Interviewer: The target is 8-oxo-dGTP diphosphatase from Bacillaceae.

Target sequence: MPEGCFHLVVRAWVKNDKDEILLSKRHPNKPFGGYWENTGGSAIQGENSIQAVLREVSEEIGLQLDSEEGKLILQQTKNVSHQDIWLFRSNVAIEELSFQEDEVVDAMWVNKDKYDEMQNKGLIVPTISMFSAW

Starting nanobody, numbered sequentially: EVQLVESGGGLVQPGGSLTLSCAASGSTFNLLIMAWYRQAPGKKRELVAEIVINGNTNYMDSVKGRFTISRDNAKNSVYLQMNSLRAEDTAVYYCAAIDSDSFSLEYNHWGQGTLVTVSS

A model of the two together, with the target as the first chain:
């Protein structure tokens, strides 16, 4: 653990009006390259949870979410690490996203049936494969 | 704390085969996600192969069909079978691990490496 830092991981589920969630595909050179996930990352020193999740979504996929519309839906603790899971709404088209070089290579909206299919095929990262967005 | 020790490196001719081994201690092995990385002189360290606790695997494109990652939970070990070796496979190979219930997907346990040299 970095000195003087609390380790907080944040993740965002983004849901549209068609009851679909937004997934992004990890760059091939990252651990679990080519796996699909929700957007997330570690908070940096001085950030609170909502600041971190908004920054990660903006940086990784170029999506600007509204802090007043976010809902914290789950908090988890393991050892000295914490995870906050946020829910946001957006109807952004995939073509409007801007992927961070070396981090994300693709994104798509999926409904529950497609997500379950992907999870059964082992295409979803293991850190979220046991969690249902629905 | 997880400790990882690689073995099995050496000198081999092009087209040859080697098996790398990585023994893990200090944690519950069947809860570890395991990977092999490699680093050639003057190059960045790169992910070669990884294996998740359910047995799913991922490989870099240049090794697909030639390399196989496997695990043996009874022996607390992960292996890399390398076939049809090429000169560009020459590198120090590192074993890496992360707990499967970690909130982040960053390998944070590393071995010291084992050298593989492919030369005629």
């Amino acid at each position: 653990m970095p000195e003087g830092c609390f380790h907080l991981v944040v993740r965002a589920w983004v849901k549209n009006d068609k009851d679909e969630i937004l997934l992004s595909k990890r760059h091939p050179n990252k651990p679990f390259g080519g796996y699909w996930e929700n957007t997330g990352g570690s908070a940096i020193q001085g950030e609170n949870s909502i600041q971190a999740v908004l920054r990660e979504v903006s940086e990784e996929i170029g999506l600007q979410l509204d802090s007043e519309e976010g809902k914290l839906i789950l908090q988890q603790t393991k050892n000295v690490s914490h995870q906050d899971i946020w829910l946001f709404r957006s109807n952004v088209a995939i073509e409007e996203l801007s992927f961070q070089e070396d981090e994300v290579v693709d994104a798509m909206w999926v409904n529950k049936d497609k997500y379950d299919e992907m999870q059964n095929k082992g295409l979803i990262v293991p850190t979220i494969s046991m969690f249902s967005a629905w | 704390e997880v400790q990882l020790v690689e073995s099995g490196g050496g000198l081999v001719q092009p087209g040859g085969s080697l098996t790398l081994s990585c023994a893990a201690s200090g944690s519950t092995f069947n809860l570890l996600i395991m990977a092999w990385y490699r680093q050639a002189p003057g190059k960045k360290r790169e992910l070669v192969a990884e294996i998740v606790i359910n047995g799913n695997t991922n490989y870099m494109d240049s090794v697909k069909g030639r390399f196989t990652i496997s695990r043996d939970n009874a022996k607390n070990s992960v292996y890399l079978q390398m076939n049809s070796l090429r000169a560009e496979d020459t590198a120090v190979y590192y074993c890496a691990a992360i707990d499967s219930d970690s909130f982040s997907l960053e390998y944070n346990h590393w071995g010291q490496g084992t050298l593989v040299t492919v030369s005629s």

All structures and binding outcomes here are computed predictions, not measurements.

What does p.Asn58Asp + p.Asp101Asn + p.Phe103Trp do to the nanobody?

Designer: Predicted binding is much weaker. In the starting binder, Asn58 hydrogen-bonds to the backbone of target Gly33, Asp101 forms a salt bridge with target Lys78, and Phe103 lies against the target's strands. The variant cannot be placed reliably. Neutralizing Asp101 may contribute, but no substitution is isolated.

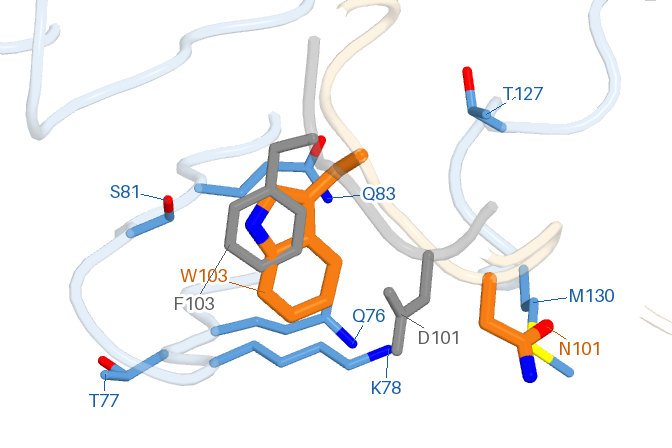
Binder p.Phe103Trp + p.Asp101Asn, with old side chains gray, new ones orange, and target residues including Gln76, Lys78 and Gln83 blue. Each close-up shows one of several predicted models, with close polar atoms joined by dashes; the description keeps to bonds found in a majority of the models.

Interviewer: How does p.Leu105Lys fare, in CDR3?

Designer: It is expected to hurt. Binder Leu105 nestles among target Arg26, Phe32, Val125 and Thr127. The lysine's placement is uncertain, but a positive charge probably suits neither the nonpolar surfaces nor the nearby arginine.

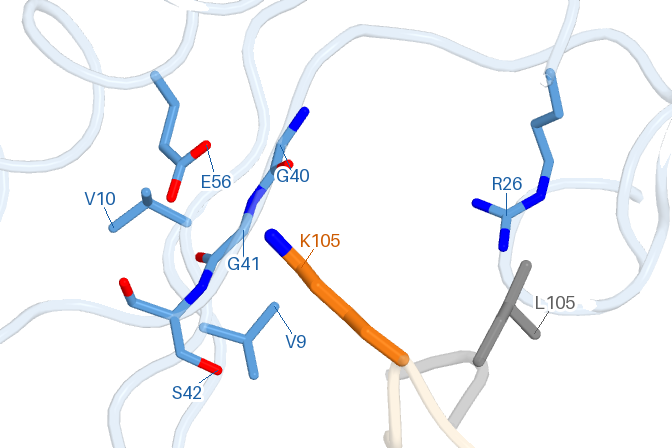
Binder p.Leu105Lys, overlaid on the earlier pose, with target Val9, Arg26 and Ser42.

Interviewer: And p.Glu50Met + p.Phe103Tyr + p.Leu105His?

Designer: Predicted binding is weaker. Binder Glu50 hydrogen-bonds to the backbone of target Phe32, a role methionine is poorly equipped for, while the other substitutions add polarity to hydrophobic CDR3 contacts. Any of these could matter, and no dependable pose emerges.

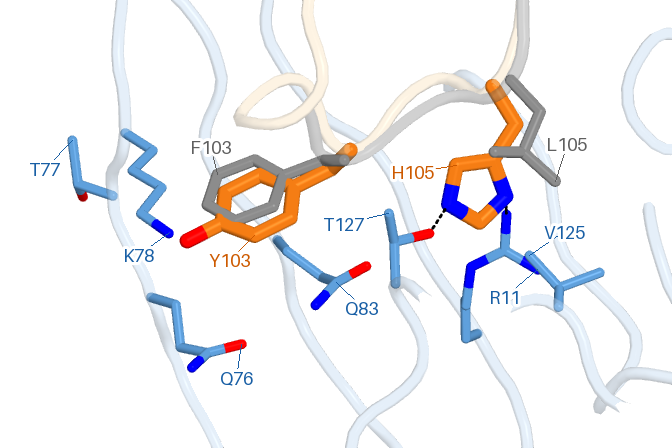
Binder p.Phe103Tyr + p.Leu105His with target Arg11, Lys78 and Val125.

Interviewer: What about p.Ile33Met + p.Ser102Tyr + p.Phe103Leu?

Designer: That is predicted to be damaging. Binder Ile33, in CDR1, rests against target Phe32 and Pro126, while binder Ser102 only grazes target Thr127. Leucine keeps position 103 hydrophobic but lacks a broad ring, which may cost packing. The new contacts are unresolved.

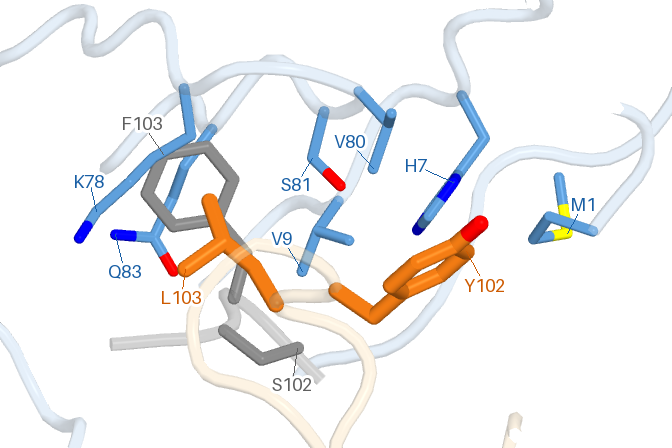
Binder p.Phe103Leu + p.Ser102Tyr with target His7, Val9 and Lys78.

Interviewer: The next trial is p.Phe103Arg + p.Ser104Asn + p.Leu105Tyr.

Designer: It is expected to hurt badly. Binder Ser104 hardly reaches target Thr127, but its neighbors pack extensively. Charge at 103 and bulk at 105 could disrupt that fit, though the variant's position is too uncertain to tell.

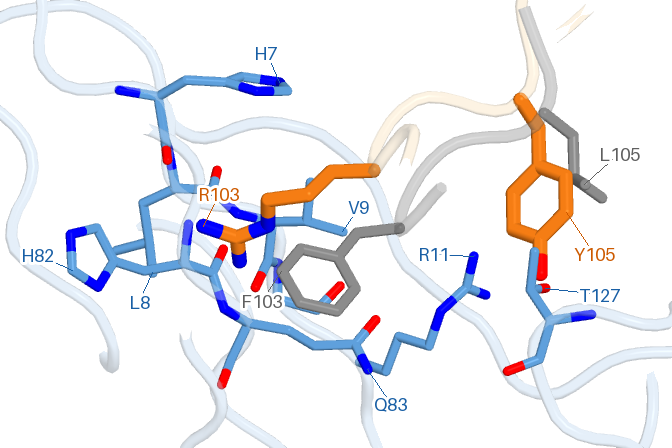
Binder p.Phe103Arg + p.Leu105Tyr, overlaid on the earlier pose, with target Val9, Arg11 and Thr127.

Interviewer: What happens with p.Thr57Ile + p.Asn58Trp + p.Asp101Trp?

Designer: Predicted binding is far weaker. Binder Thr57 has no consistent contact to lose, whereas the tryptophans replace the small polar partners of target Gly33 and Lys78. That makes them likelier causes, though there is no trustworthy pose to check.

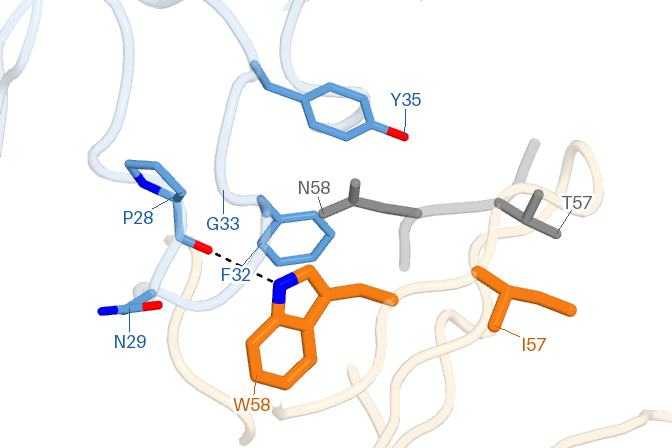
Binder p.Asn58Trp + p.Thr57Ile with target Pro28, Gly33 and Tyr35.

Interviewer: And p.Phe103Thr alone?

Designer: It is predicted to be severely damaging. Binder Phe103 fits against target Val9, Gln76, Thr77, Lys78, Ser81, His82 and Gln83, and its backbone hydrogen-bonds to target Arg11. The variant has no settled placement. Threonine still offers a backbone, so the missing ring probably explains the loss.

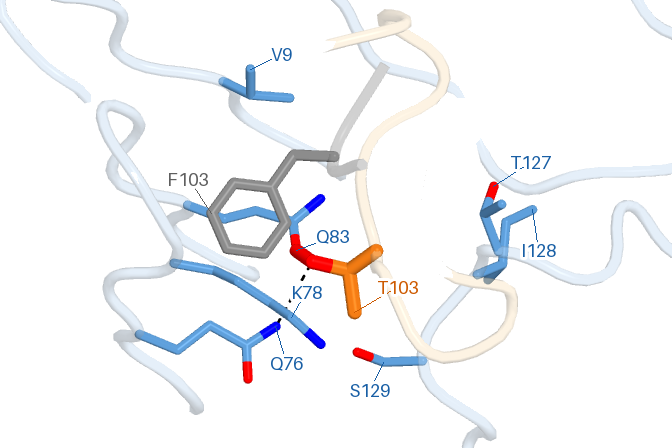
Binder p.Phe103Thr with target Val9, Gln76, Lys78 and Gln83.

Interviewer: How about p.Ser104Ala + p.Leu105Val + p.Tyr107Glu?

Designer: Predicted binding is weaker, so the starting design remains the current lead. Valine may be too short for the space binder Leu105 fills, and glutamate removes the ring that meets target Pro31. The new arrangement is unclear.

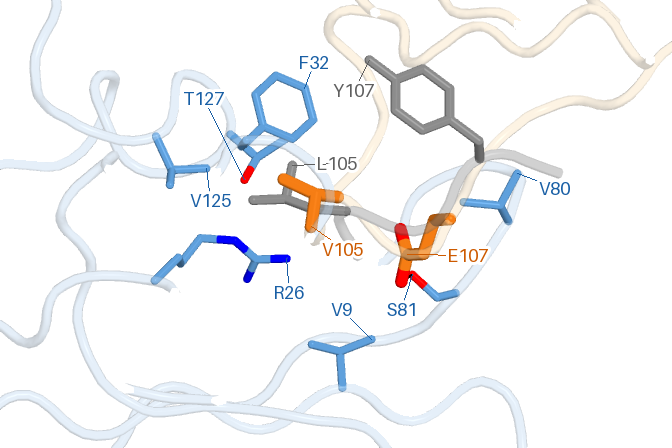
Binder p.Leu105Val + p.Tyr107Glu with target Arg26, Phe32 and Val125.

Interviewer: What does p.Ile33Leu + p.Ser104Asp + p.Tyr107Pro do?

Designer: Predicted binding is stronger, and this becomes the current lead. Binder Leu33 keeps target Phe32 but loses Pro126, binder Asp104 forms a salt bridge with target Arg11, and proline gives up the tyrosine's contact with target Pro31.

The pose also shifts. Binder Asn56 now hydrogen-bonds to target Tyr35, and binder Ile98 meets target Pro31 and Phe32. Meanwhile, binder Glu50 stops packing against target Phe32, and binder Asp101 releases target Lys78. The repositioning may explain the gain, but this trial cannot credit any one substitution.

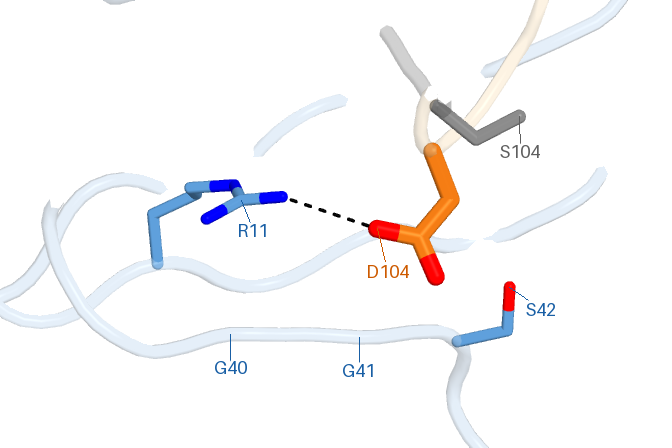
Binder p.Ser104Asp with target Arg11, Gly40, Gly41 and Ser42.

Interviewer: From there, what about p.Asn58Tyr in CDR2?

Designer: It is predicted to be tolerated, with little change, and is not carried forward. Where asparagine only brushes target Gly33, tyrosine leans on target Pro28 and hydrogen-bonds to target Asn29. Binder Phe103 regains its backbone bond to target Arg11, but binder Asp104 loses its salt bridge. Gains and losses appear to cancel.

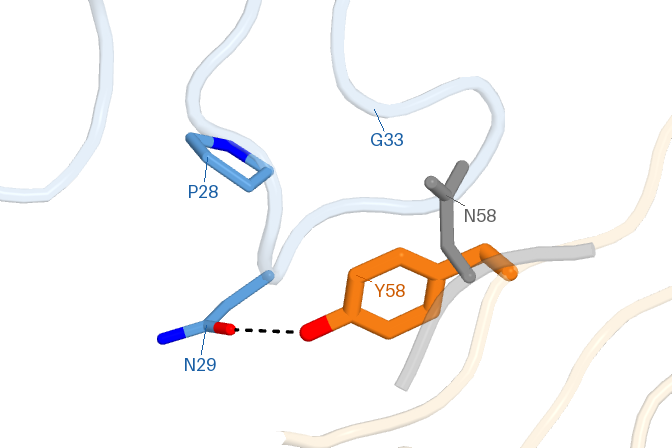
Binder p.Asn58Tyr with target Pro28, Asn29 and Gly33.

Interviewer: Next is p.Leu33Val + p.Phe103Tyr + p.Leu105Val.

Designer: That is expected to hurt greatly. Both binder leucines touch target Phe32, so shortening them may loosen the packing. Tyrosine adds a hydroxyl to a ring now lying against target His7, Val9 and Ser81. No reliable pose shows what replaces these contacts.

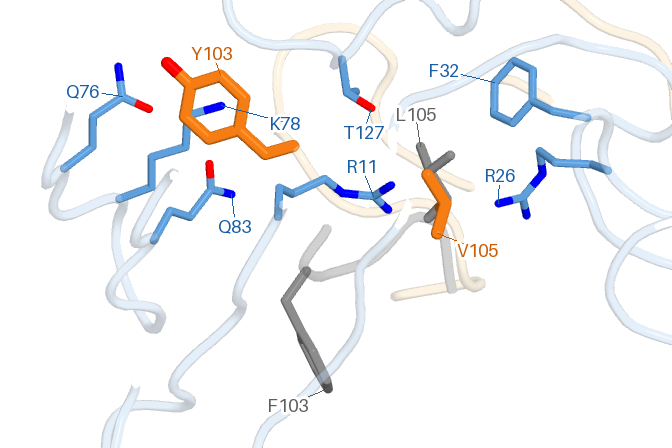
Binder p.Phe103Tyr + p.Leu105Val, overlaid on the earlier pose, with target Arg26, Phe32 and Lys78.

Interviewer: And p.Leu33Val + p.Asn54His + p.Asp104Tyr?

Designer: Predicted binding is much weaker. Binder Asn54 only skims target Tyr35, but the other substitutions shorten a partner of target Phe32 and remove the charge paired with target Arg11. With the new geometry uncertain, the cause stays open.

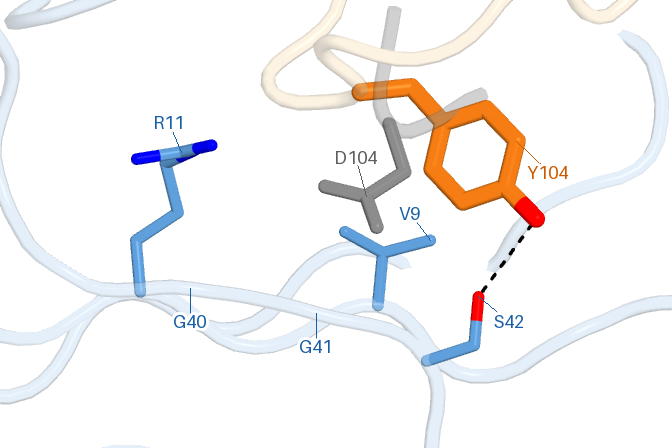
Binder p.Asp104Tyr with target Val9, Arg11 and Ser42.

Interviewer: What does p.Glu50Ile do by itself?

Designer: It is predicted to be highly damaging. Binder Glu50, in CDR2, lies against target Pro31 and hydrogen-bonds to the backbone of target Phe32. The variant cannot be positioned with confidence. Isoleucine's side chain cannot accept that bond, suggesting that nonpolar contact alone is insufficient here.

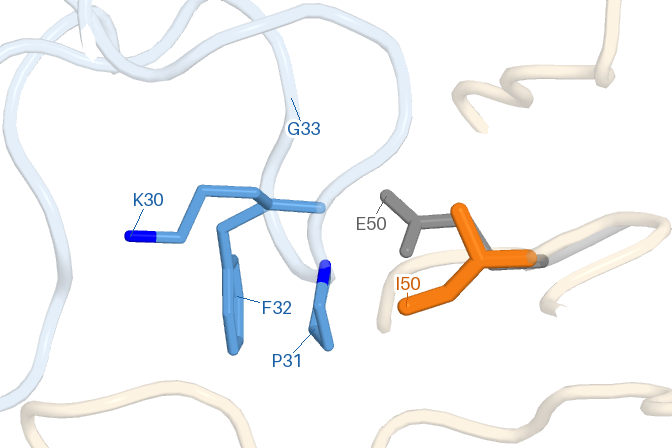
Binder p.Glu50Ile, overlaid on the earlier pose, with target Lys30, Pro31 and Phe32.

Interviewer: How does p.Val52Phe + p.Phe103Gln + p.Asp104Leu fare?

Designer: Predicted binding is weaker. Binder Phe52 keeps valine's contact with target Phe32 and adds Tyr35, but binder Asn56 loses its hydrogen bond to that tyrosine. Binder Gln103 touches target Val9 and Gln83, with a backbone bond to target Arg11. Binder Leu104 trades the salt bridge for contact with target Val9, Gly40 and Gly41. These additions apparently cannot repay the lost ring and polar interactions.

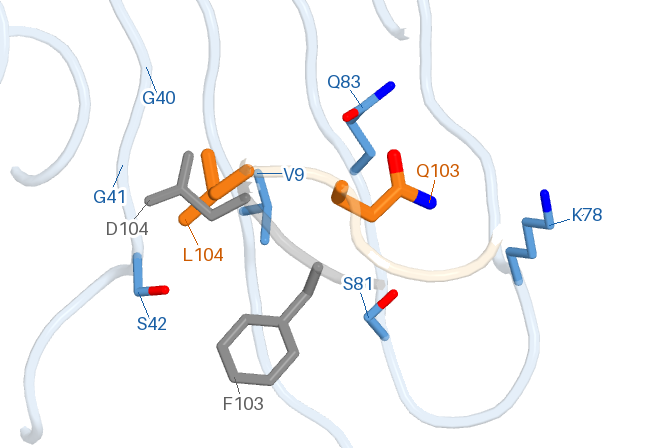
Binder p.Phe103Gln + p.Asp104Leu with target Val9, Gly40, Gly41 and Gln83.

Interviewer: What about p.Asn58Thr + p.Ile98Asp + p.Leu105Glu?

Designer: It is expected to hurt severely. Binder Ile98 and Leu105 both press against target Phe32, whereas binder Asn58 makes little contact. The new pose is unresolved, but stripping water from carboxylates to bury them beside that ring is probably costly.

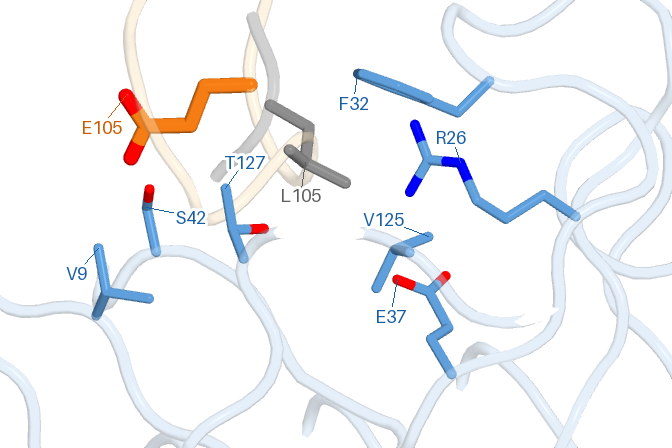
Binder p.Leu105Glu, overlaid on the earlier pose, with target Arg26, Phe32 and Val125.

Interviewer: And p.Asp104Ser, which restores the starting residue?

Designer: It is predicted to be advantageous and gives the new current lead. Serine forfeits the salt bridge and only lightly contacts target His7, Val9, Arg11 and Ser42. However, binder Asp101 recovers its salt bridge with target Lys78, and binder Phe103 leaves target His7 and regains its backbone bond to target Arg11. A small neutral residue may let its CDR3 neighbors sit better.

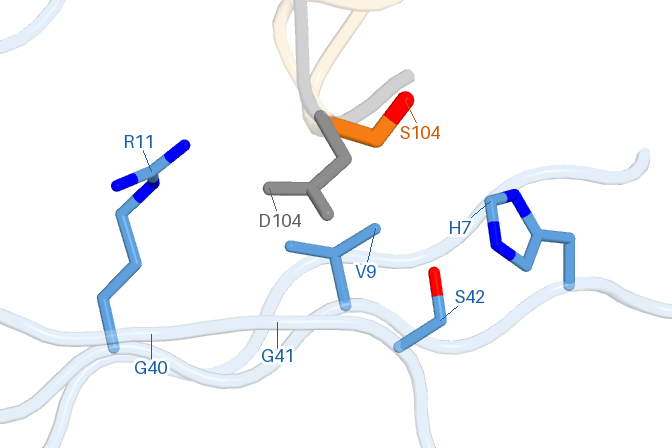
Binder p.Asp104Ser with target His7, Val9, Arg11 and Ser42.

Interviewer: What happens with p.Glu50Trp + p.Val52Glu + p.Pro107Phe?

Designer: Predicted binding is far weaker. Binder Trp50 meets target Lys30 instead of holding Pro31 and the Phe32 backbone. Binder Glu52 keeps target Phe32 and hydrogen-bonds to target Tyr35, and binder Phe107 rests on target Pro31, which proline only grazes. Yet binder Leu47, Asn56 and Asn58 lose their respective contacts with target Pro31, Tyr35 and Pro28. The fit around this target loop seems disrupted.

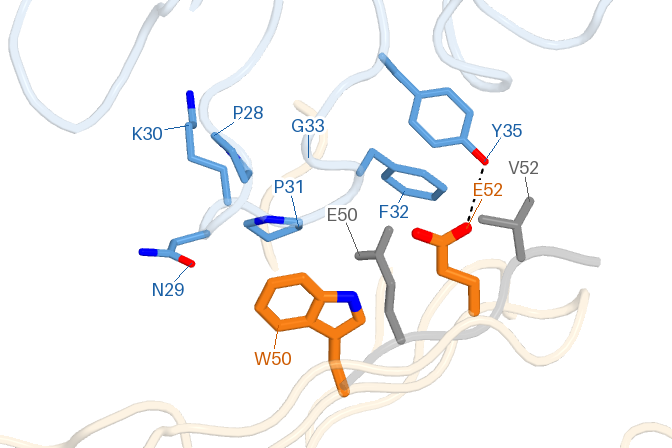
Binder p.Glu50Trp + p.Val52Glu with target Lys30, Pro31, Phe32 and Tyr35.

Interviewer: And p.Val52Ser + p.Ser104Met + p.Leu105Gln?

Designer: That is predicted to be very damaging. Binder Val52 and Leu105, both hydrophobic partners of target Phe32, become polar, and position 104 grows. Poorer packing or crowding is plausible, though no dependable pose confirms either.

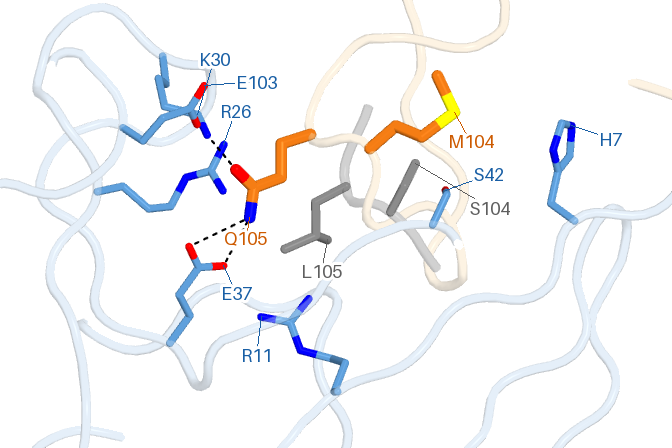
Binder p.Leu105Gln + p.Ser104Met with target Arg11, Arg26 and Glu37.

Interviewer: Which design ranks highest overall?

Designer: The current lead, carrying p.Ile33Leu + p.Tyr107Pro: EVQLVESGGGLVQPGGSLTLSCAASGSTFNLLLMAWYRQAPGKKRELVAEIVINGNTNYMDSVKGRFTISRDNAKNSVYLQMNSLRAEDTAVYYCAAIDSDSFSLEPNHWGQGTLVTVSS

Its predicted binding is far stronger than the starting design's, with moderate confidence in the modelled interface. Neither substitution appears alone, so the credit belongs to the pair.

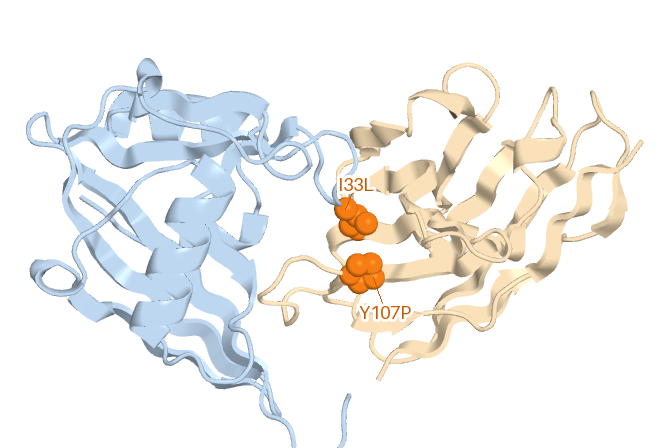
The whole final complex, with the target pale blue, the binder pale orange, and the side chains of p.Ile33Leu + p.Tyr107Pro as orange spheres.

Interviewer: What does this target want from a binder?

Designer: The predictions favor hydrophobic side chains around target Pro31 and Phe32, supplied by binder Leu33, Val52, Ile98, Leu105 and framework Leu47. Polar groups complete that fit: binder Glu50 bonds to the backbone of target Phe32, binder Asn56 to target Tyr35, and binder Asn58 to the backbone of target Pro28.

Against the target's strands, they favor phenylalanine at binder position 103, flanked by Asp101, which pairs with target Lys78, and by serine over aspartate at 104.

The clearest things to avoid, from single substitutions, are threonine at 103, lysine at 105 and isoleucine at 50. Every combination that replaces Phe103, Leu105 or Glu50 also has weaker predicted binding, though the blame there is shared. The predictions favor keeping these contacts together over adding a bond at their expense.